Scientist: The target is a beta/gamma crystallin 'Greek key' domain-containing protein from Hyphomicrobiales: MIFMTNRRLFQAFLLAASALALSGSAQAQMLTGPEIKELFSGNTVAGIYVAGNFFSEFHSSDGRALGDNGYTLNVDACWNTDGDKACYHYGQPKDRRTYCFTVEKNGDSYSLRTSDTGRLNAVASIEKGNPRNHTDGGKRWSCDDLMSRRGAVPHMARLK

The starting minibinder is: SMSDELIARLIIAYDQAEIIYLMLRIYLAKGKKKGVTNLDKLTKKLEKQFKKTKKKVEKNIEKFPEELQKESRELIDLYNETLKKYKALR

The predicted pose of the binder on its target:
Amino acid sequence: MIFMTNRRLFQAFLLAASALALSGSAQAQMLTGPEIKELFSGNTVAGIYVAGNFFSEFHSSDGRALGDNGYTLNVDACWNTDGDKACYHYGQPKDRRTYCFTVEKNGDSYSLRTSDTGRLNAVASIEKGNPRNHTDGGKRWSCDDLMSRRGAVPHMARLK
Amino acid sequence: SMSDELIARLIIAYDQAEIIYLMLRIYLAKGKKKGVTNLDKLTKKLEKQFKKTKKKVEKNIEKFPEELQKESRELIDLYNETLKKYKALR
């Protein structure tokens, strides 16, 4: 029913409060964009989706997100930060789909929530480096346009 | 209002239960026994807080608008289902 919209707004506010209770302190530990970039870059985010699937995704500093959703190998995702969100981009530029998440620390784990609804999407932990050896098999990196700015953009995915 | 406050508390309890359940699955998969023990402690704290909220909801639910009565029952069911899944792994 459409009248649940006010409940969604209250849910978003109250979910921030619930994070405080889980940490054993009164303070929420929402990560800023720079904190997300520091935490994820060069590391693996591994956890469980709310749907129940385990996942593991290596986040290269050059913008690749190489992962396994427990059913299929995902070899062609891009990631970056946009504001205080971790954003993941799938598909070719003209048909690219983007999904962004806020990141909240809960003890040794992190809650990823869809940025548009505040709904919990996954709970994860961070593994240093790429211990699961996720790879794109040397495929050409297709995320260059996400790294573009007014100036020169490094071609990190080329054979460099 | 009291009904809005109690609904908010139910939403929080369900959200906490879902996070705790997913953390349990992560810690079990990784063999982190200390983490599992800590989650059991958090779950007991959550259950104590939920019992108080549920009691207040049940005492007052007939005074809630009908939409909020339905929402309250749904949230209680979701919370109970989540805790049942947690306990099945413990």

Colleague: Every structure and binding outcome we discuss is predicted by computation rather than measured.

Scientist: The starting design is our reference for the first round. What does D15T, in the binder's first helix, do?

Colleague: Predicted affinity decreases. Asp15 forms a hydrogen bond with target Ser18 and a salt bridge with target Arg113, whereas the threonine variant cannot be placed reliably on the target. Threonine is uncharged, so losing the salt bridge is a plausible cause.

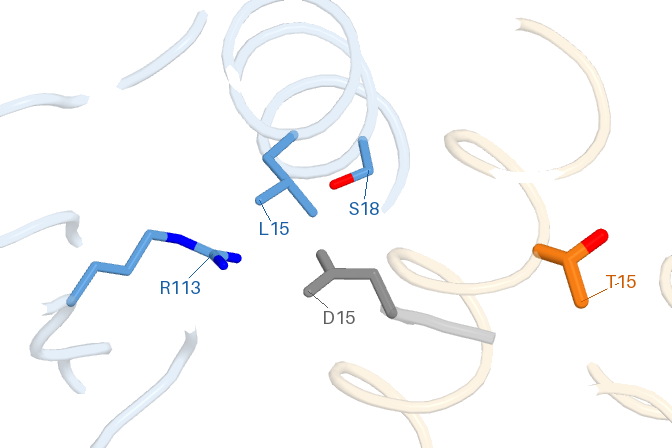
D15T overlaid on the reference pose near target Leu15, Ser18 and Arg113, with the old side chain gray, the new one orange and target residues blue. The close-ups each come from a single predicted structure, whose polar contacts are dashed; the text goes by what most predictions agree on, which may be fewer bonds.

Scientist: What about I19W, one turn along that helix?

Colleague: It is predicted to weaken binding. Ile19 rests against target Leu120, and with tryptophan no dependable binding arrangement emerges. Both are hydrophobic, but the broad indole ring may fit poorly where isoleucine sits.

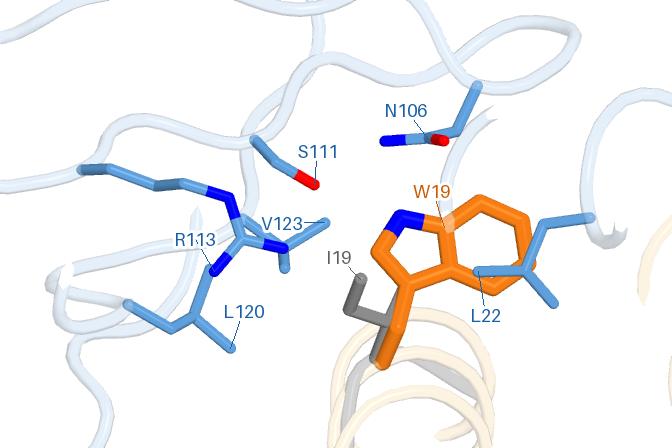
I19W overlaid on the reference pose, with target residues including Arg113, Leu120 and Val123.

Scientist: And Q16R, between those two positions?

Colleague: That edit is expected to reduce affinity. Gln16 lies against target Ser18 and hydrogen-bonds to its backbone. Arginine is longer and charged, so it may not reproduce that geometry, though the variant's placement is too uncertain to tell.

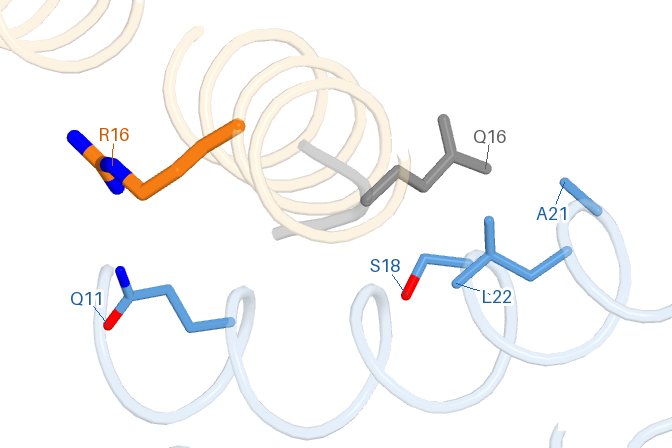
Q16R overlaid on the reference pose, beside target Gln11, Ser18, Ala21 and Leu22.

Scientist: How does N80D, in the third helix, fare?

Colleague: Predicted affinity is essentially unchanged, and the reference stays. Neither side chain makes a consistent contact with the target. Elsewhere, binder Tyr27 comes to rest against target Asp108, without evident benefit.

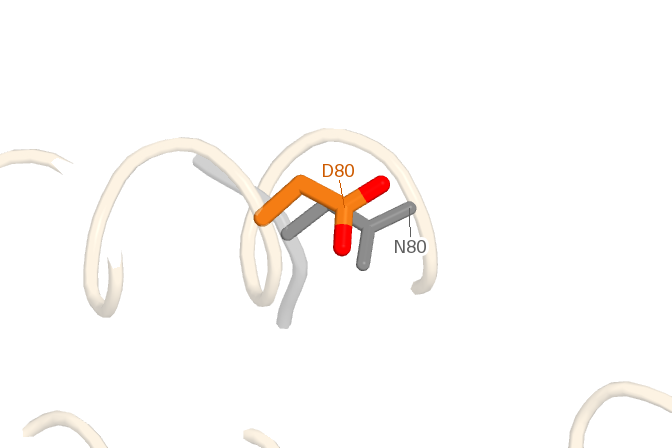
N80D, with no target residue near enough to draw.

Scientist: Back in the first helix, what happens with E18Q?

Colleague: Predicted affinity increases greatly, and this variant becomes the reference. Glu18 only grazes target Val50 and Leu120, and Gln18 does the same, while binder Ala8 gains a contact with target Phe10. The local contacts don't explain so large a change. One possibility is that a neutral amide is easier than a carboxylate to shield from water beside hydrophobic residues.

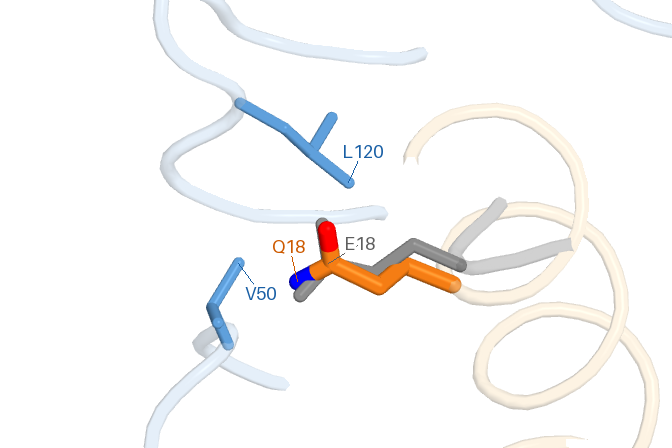
E18Q beside target Val50 and Leu120.

Scientist: With Gln18 carried forward, what does D4T do near the start of that helix?

Colleague: It is expected to reduce affinity sharply. Asp4 brushes target Arg7 and Phe10, while Thr4 has no lasting contact. An attraction between aspartate and arginine may be lost, but such light contacts hardly account for the size of the effect.

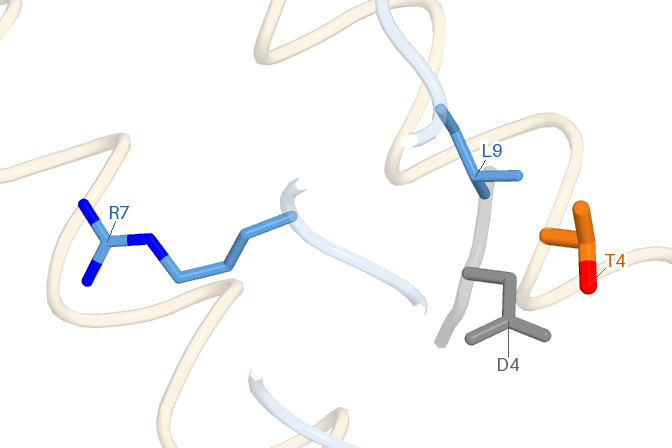
D4T with target Arg7 and Leu9.

Scientist: What about Y27K, toward the other end of the helix?

Colleague: This edit is predicted to strengthen binding, so it joins Gln18 in the reference. Tyr27 only skims target Asp108 and Ser109, whereas Lys27 forms a salt bridge with Asp108, a loop residue. The binder also shifts, with its Ala29 gaining contact with target Phe54 and its Ala8 leaving target Phe10. The charge pairing probably helps, though the shift may contribute too.

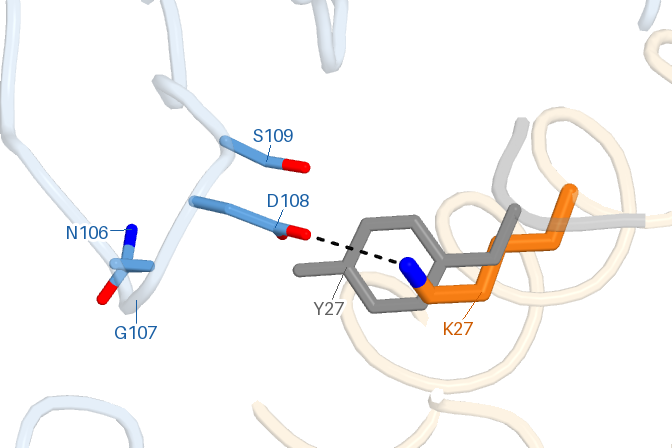
Y27K near target Asn106, Gly107, Asp108 and Ser109.

Scientist: How does K27Q compare with that reference?

Colleague: Predicted affinity decreases. The salt bridge to target Asp108 disappears, and Gln27 finds no regular partner. Glutamine is fairly long and polar, which suggests that those properties cannot replace the positive charge.

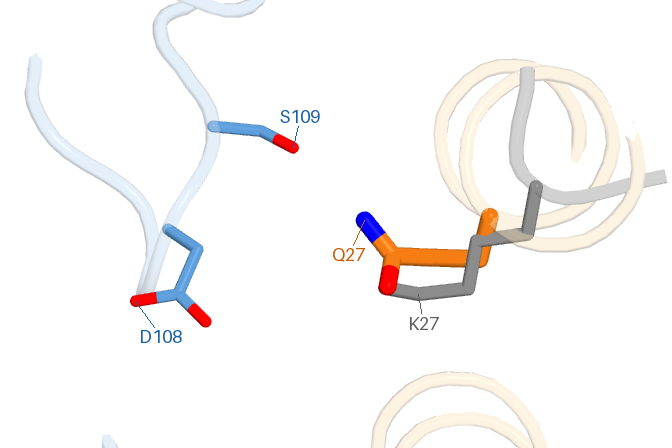
K27Q with target Asp108 and Ser109.

Scientist: And K27T at the same position?

Colleague: Binding is predicted to weaken greatly, so Lys27 stays. Threonine also loses the bridge to target Asp108 and makes no stable contact in its place. Its branching next to the backbone suits helices less well, which might explain why it fares worse than glutamine.

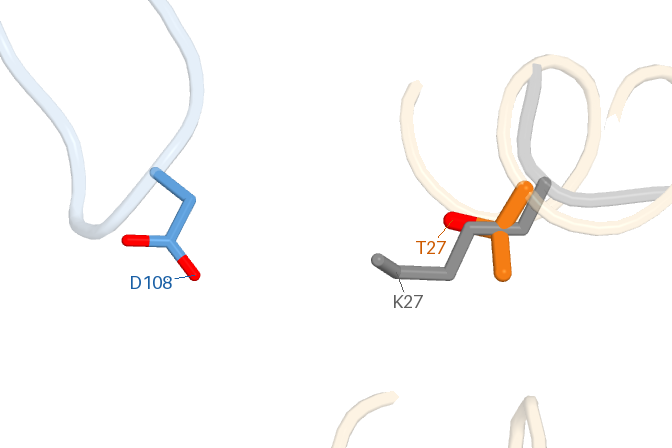
K27T with target Asp108.

Scientist: What does the round with L22Y, also in the first helix, show?

Colleague: A large decrease in predicted affinity. Binder Leu22 nestles against target Ile48, Val50 and Val123, an aliphatic patch that matches its chemistry. The tyrosine variant has no well-defined placement. I would infer that the patch cannot easily accommodate a larger, rigid ring with a polar hydroxyl.

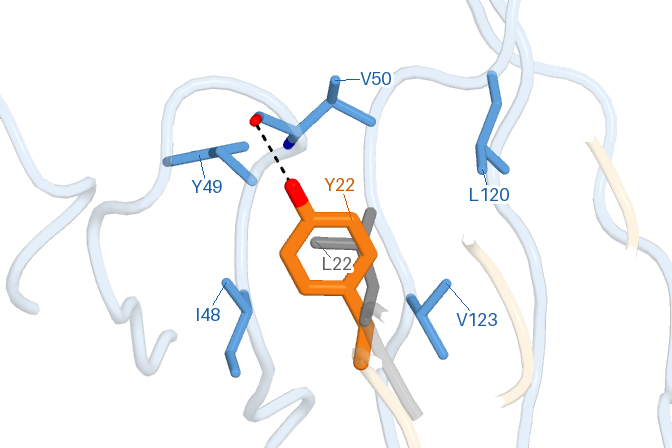
L22Y among target Ile48, Tyr49, Val50, Leu120 and Val123.

Scientist: And next door, M23F?

Colleague: It is expected to reduce affinity substantially. Met23 lies against Ser109 in a target strand, and with phenylalanine the modelled complex becomes unreliable. Flexible methionine may follow that surface in a way a flat ring cannot.

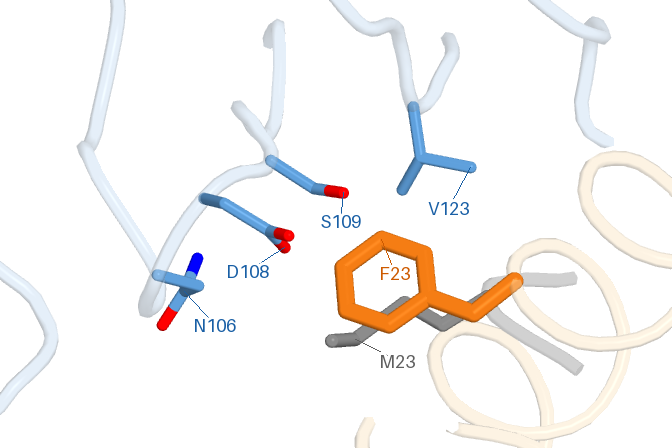
M23F near target Asn106, Asp108, Ser109 and Val123.

Scientist: Returning to binder position 15, what happens with D15E?

Colleague: Predicted affinity decreases steeply. Both Asp15 and Glu15 form a salt bridge with target Arg113, so the contacts alone don't explain it. Glutamate's extra methylene may impose a less comfortable geometry or cost more flexibility on binding. Taken with the threonine result, this suggests that both charge and length matter here.

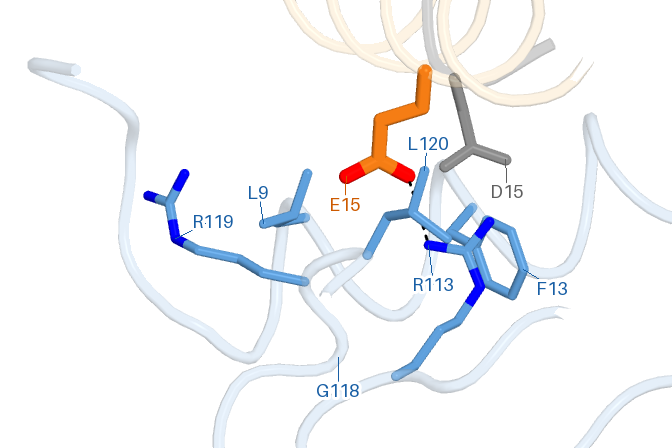
D15E with target residues including Phe13, Arg113, Arg119 and Leu120.

Scientist: What about L46I, in the second helix?

Colleague: Expected affinity stays about level, and the edit is not kept. Leu46 has no persistent target contact, and Ile46 just grazes the target's Leu22. This position seems peripheral enough to accept either shape.

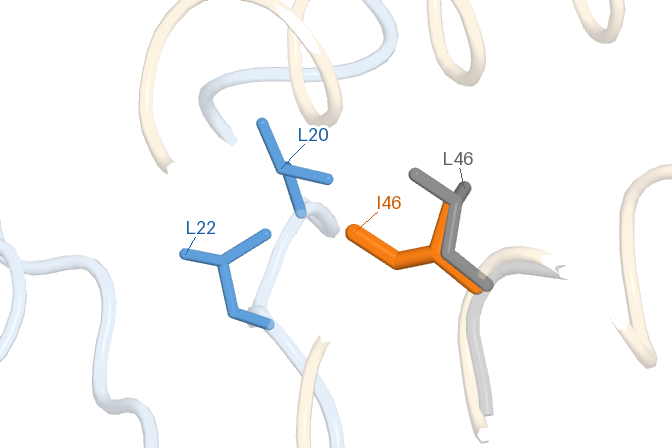
L46I near target Leu20 and Leu22.

Scientist: How does N38W, in that same helix, fare?

Colleague: It is expected to enhance affinity, and it enters the reference. Asn38 makes no consistent target contact, while Trp38 reaches just far enough to brush target Asp108. The large ring may add some coverage at the edge of the interface, but so faint a contact leaves the reason uncertain.

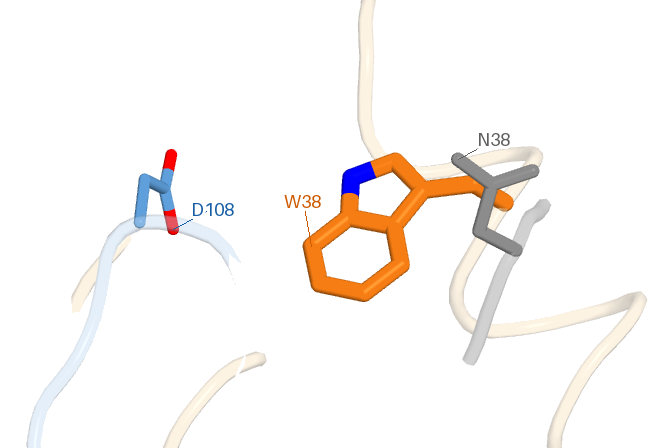
N38W with target Asp108.

Scientist: And I19L, back in the first helix?

Colleague: That is predicted to weaken binding markedly, so Ile19 stays. Leucine sits against target Leu120 as isoleucine does, but the binder shifts on the target. The two side chains have the same size and differ in branching. Together with the tryptophan result, that points to a need for a particular shape as well as hydrophobicity.

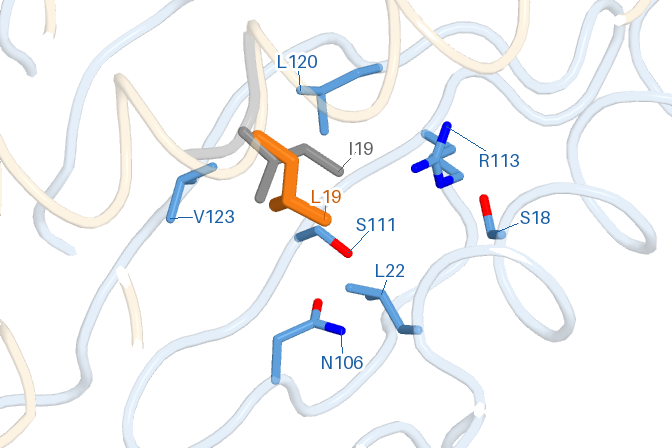
I19L with target residues including Ser111, Arg113, Leu120 and Val123.

Scientist: Which design comes out best overall?

Colleague: The one carrying E18Q/Y27K/N38W. Its predicted affinity is far higher than the starting design's, and its interface is modelled with confidence. Its sequence is: SMSDELIARLIIAYDQAQIIYLMLRIKLAKGKKKGVTWLDKLTKKLEKQFKKTKKKVEKNIEKFPEELQKESRELIDLYNETLKKYKALR

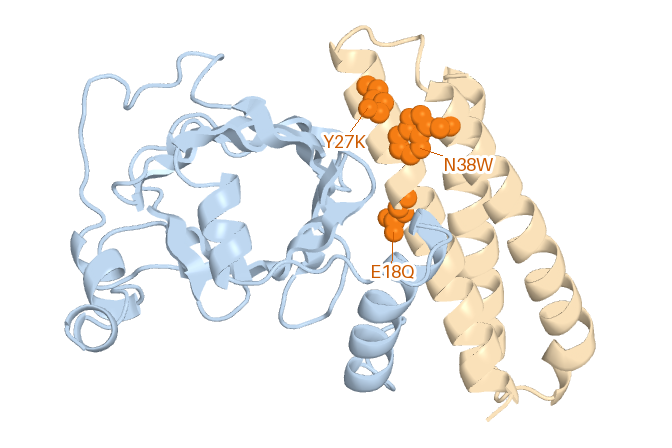
The whole final complex, with the target pale blue, the binder pale orange and the side chains changed by E18Q/Y27K/N38W as orange spheres.

Scientist: So what does this target want from a binder?

Colleague: The predictions favor a first helix that lays hydrophobic side chains across the target's strands and nearby loops. Binder Ile19 meets target Leu120, binder Leu22 covers target Ile48, Val50 and Val123, and binder Met23 lies along target Asn106 and Ser109. Binder Ile26 extends this face over target Gly47, Ile48, Val123 and Ala124, and binder Ala29 meets target Phe54.

Around that face, they favor matched charges: a short acidic Asp15 for target Arg113, and a positive Lys27 for target Asp108. Binder Arg25 rests on target Ile48 and hydrogen-bonds to the backbone of target Gly52, while binder Lys30 hydrogen-bonds to target Ser125. Binder positions 25, 26, 29 and 30 are not varied, so their roles rest on modelled contacts alone. The predictions also prefer neutral Gln18, Trp38 and the original Asp4 and Gln16 on the binder, for less certain reasons.

They disfavor the aromatic replacements tried at binder positions 19, 22 and 23, arginine at 16, and loss of charge at 4, 15 or 27. Even conservative edits deserve caution, since D15E and I19L each keep their target partner yet greatly reduce predicted affinity.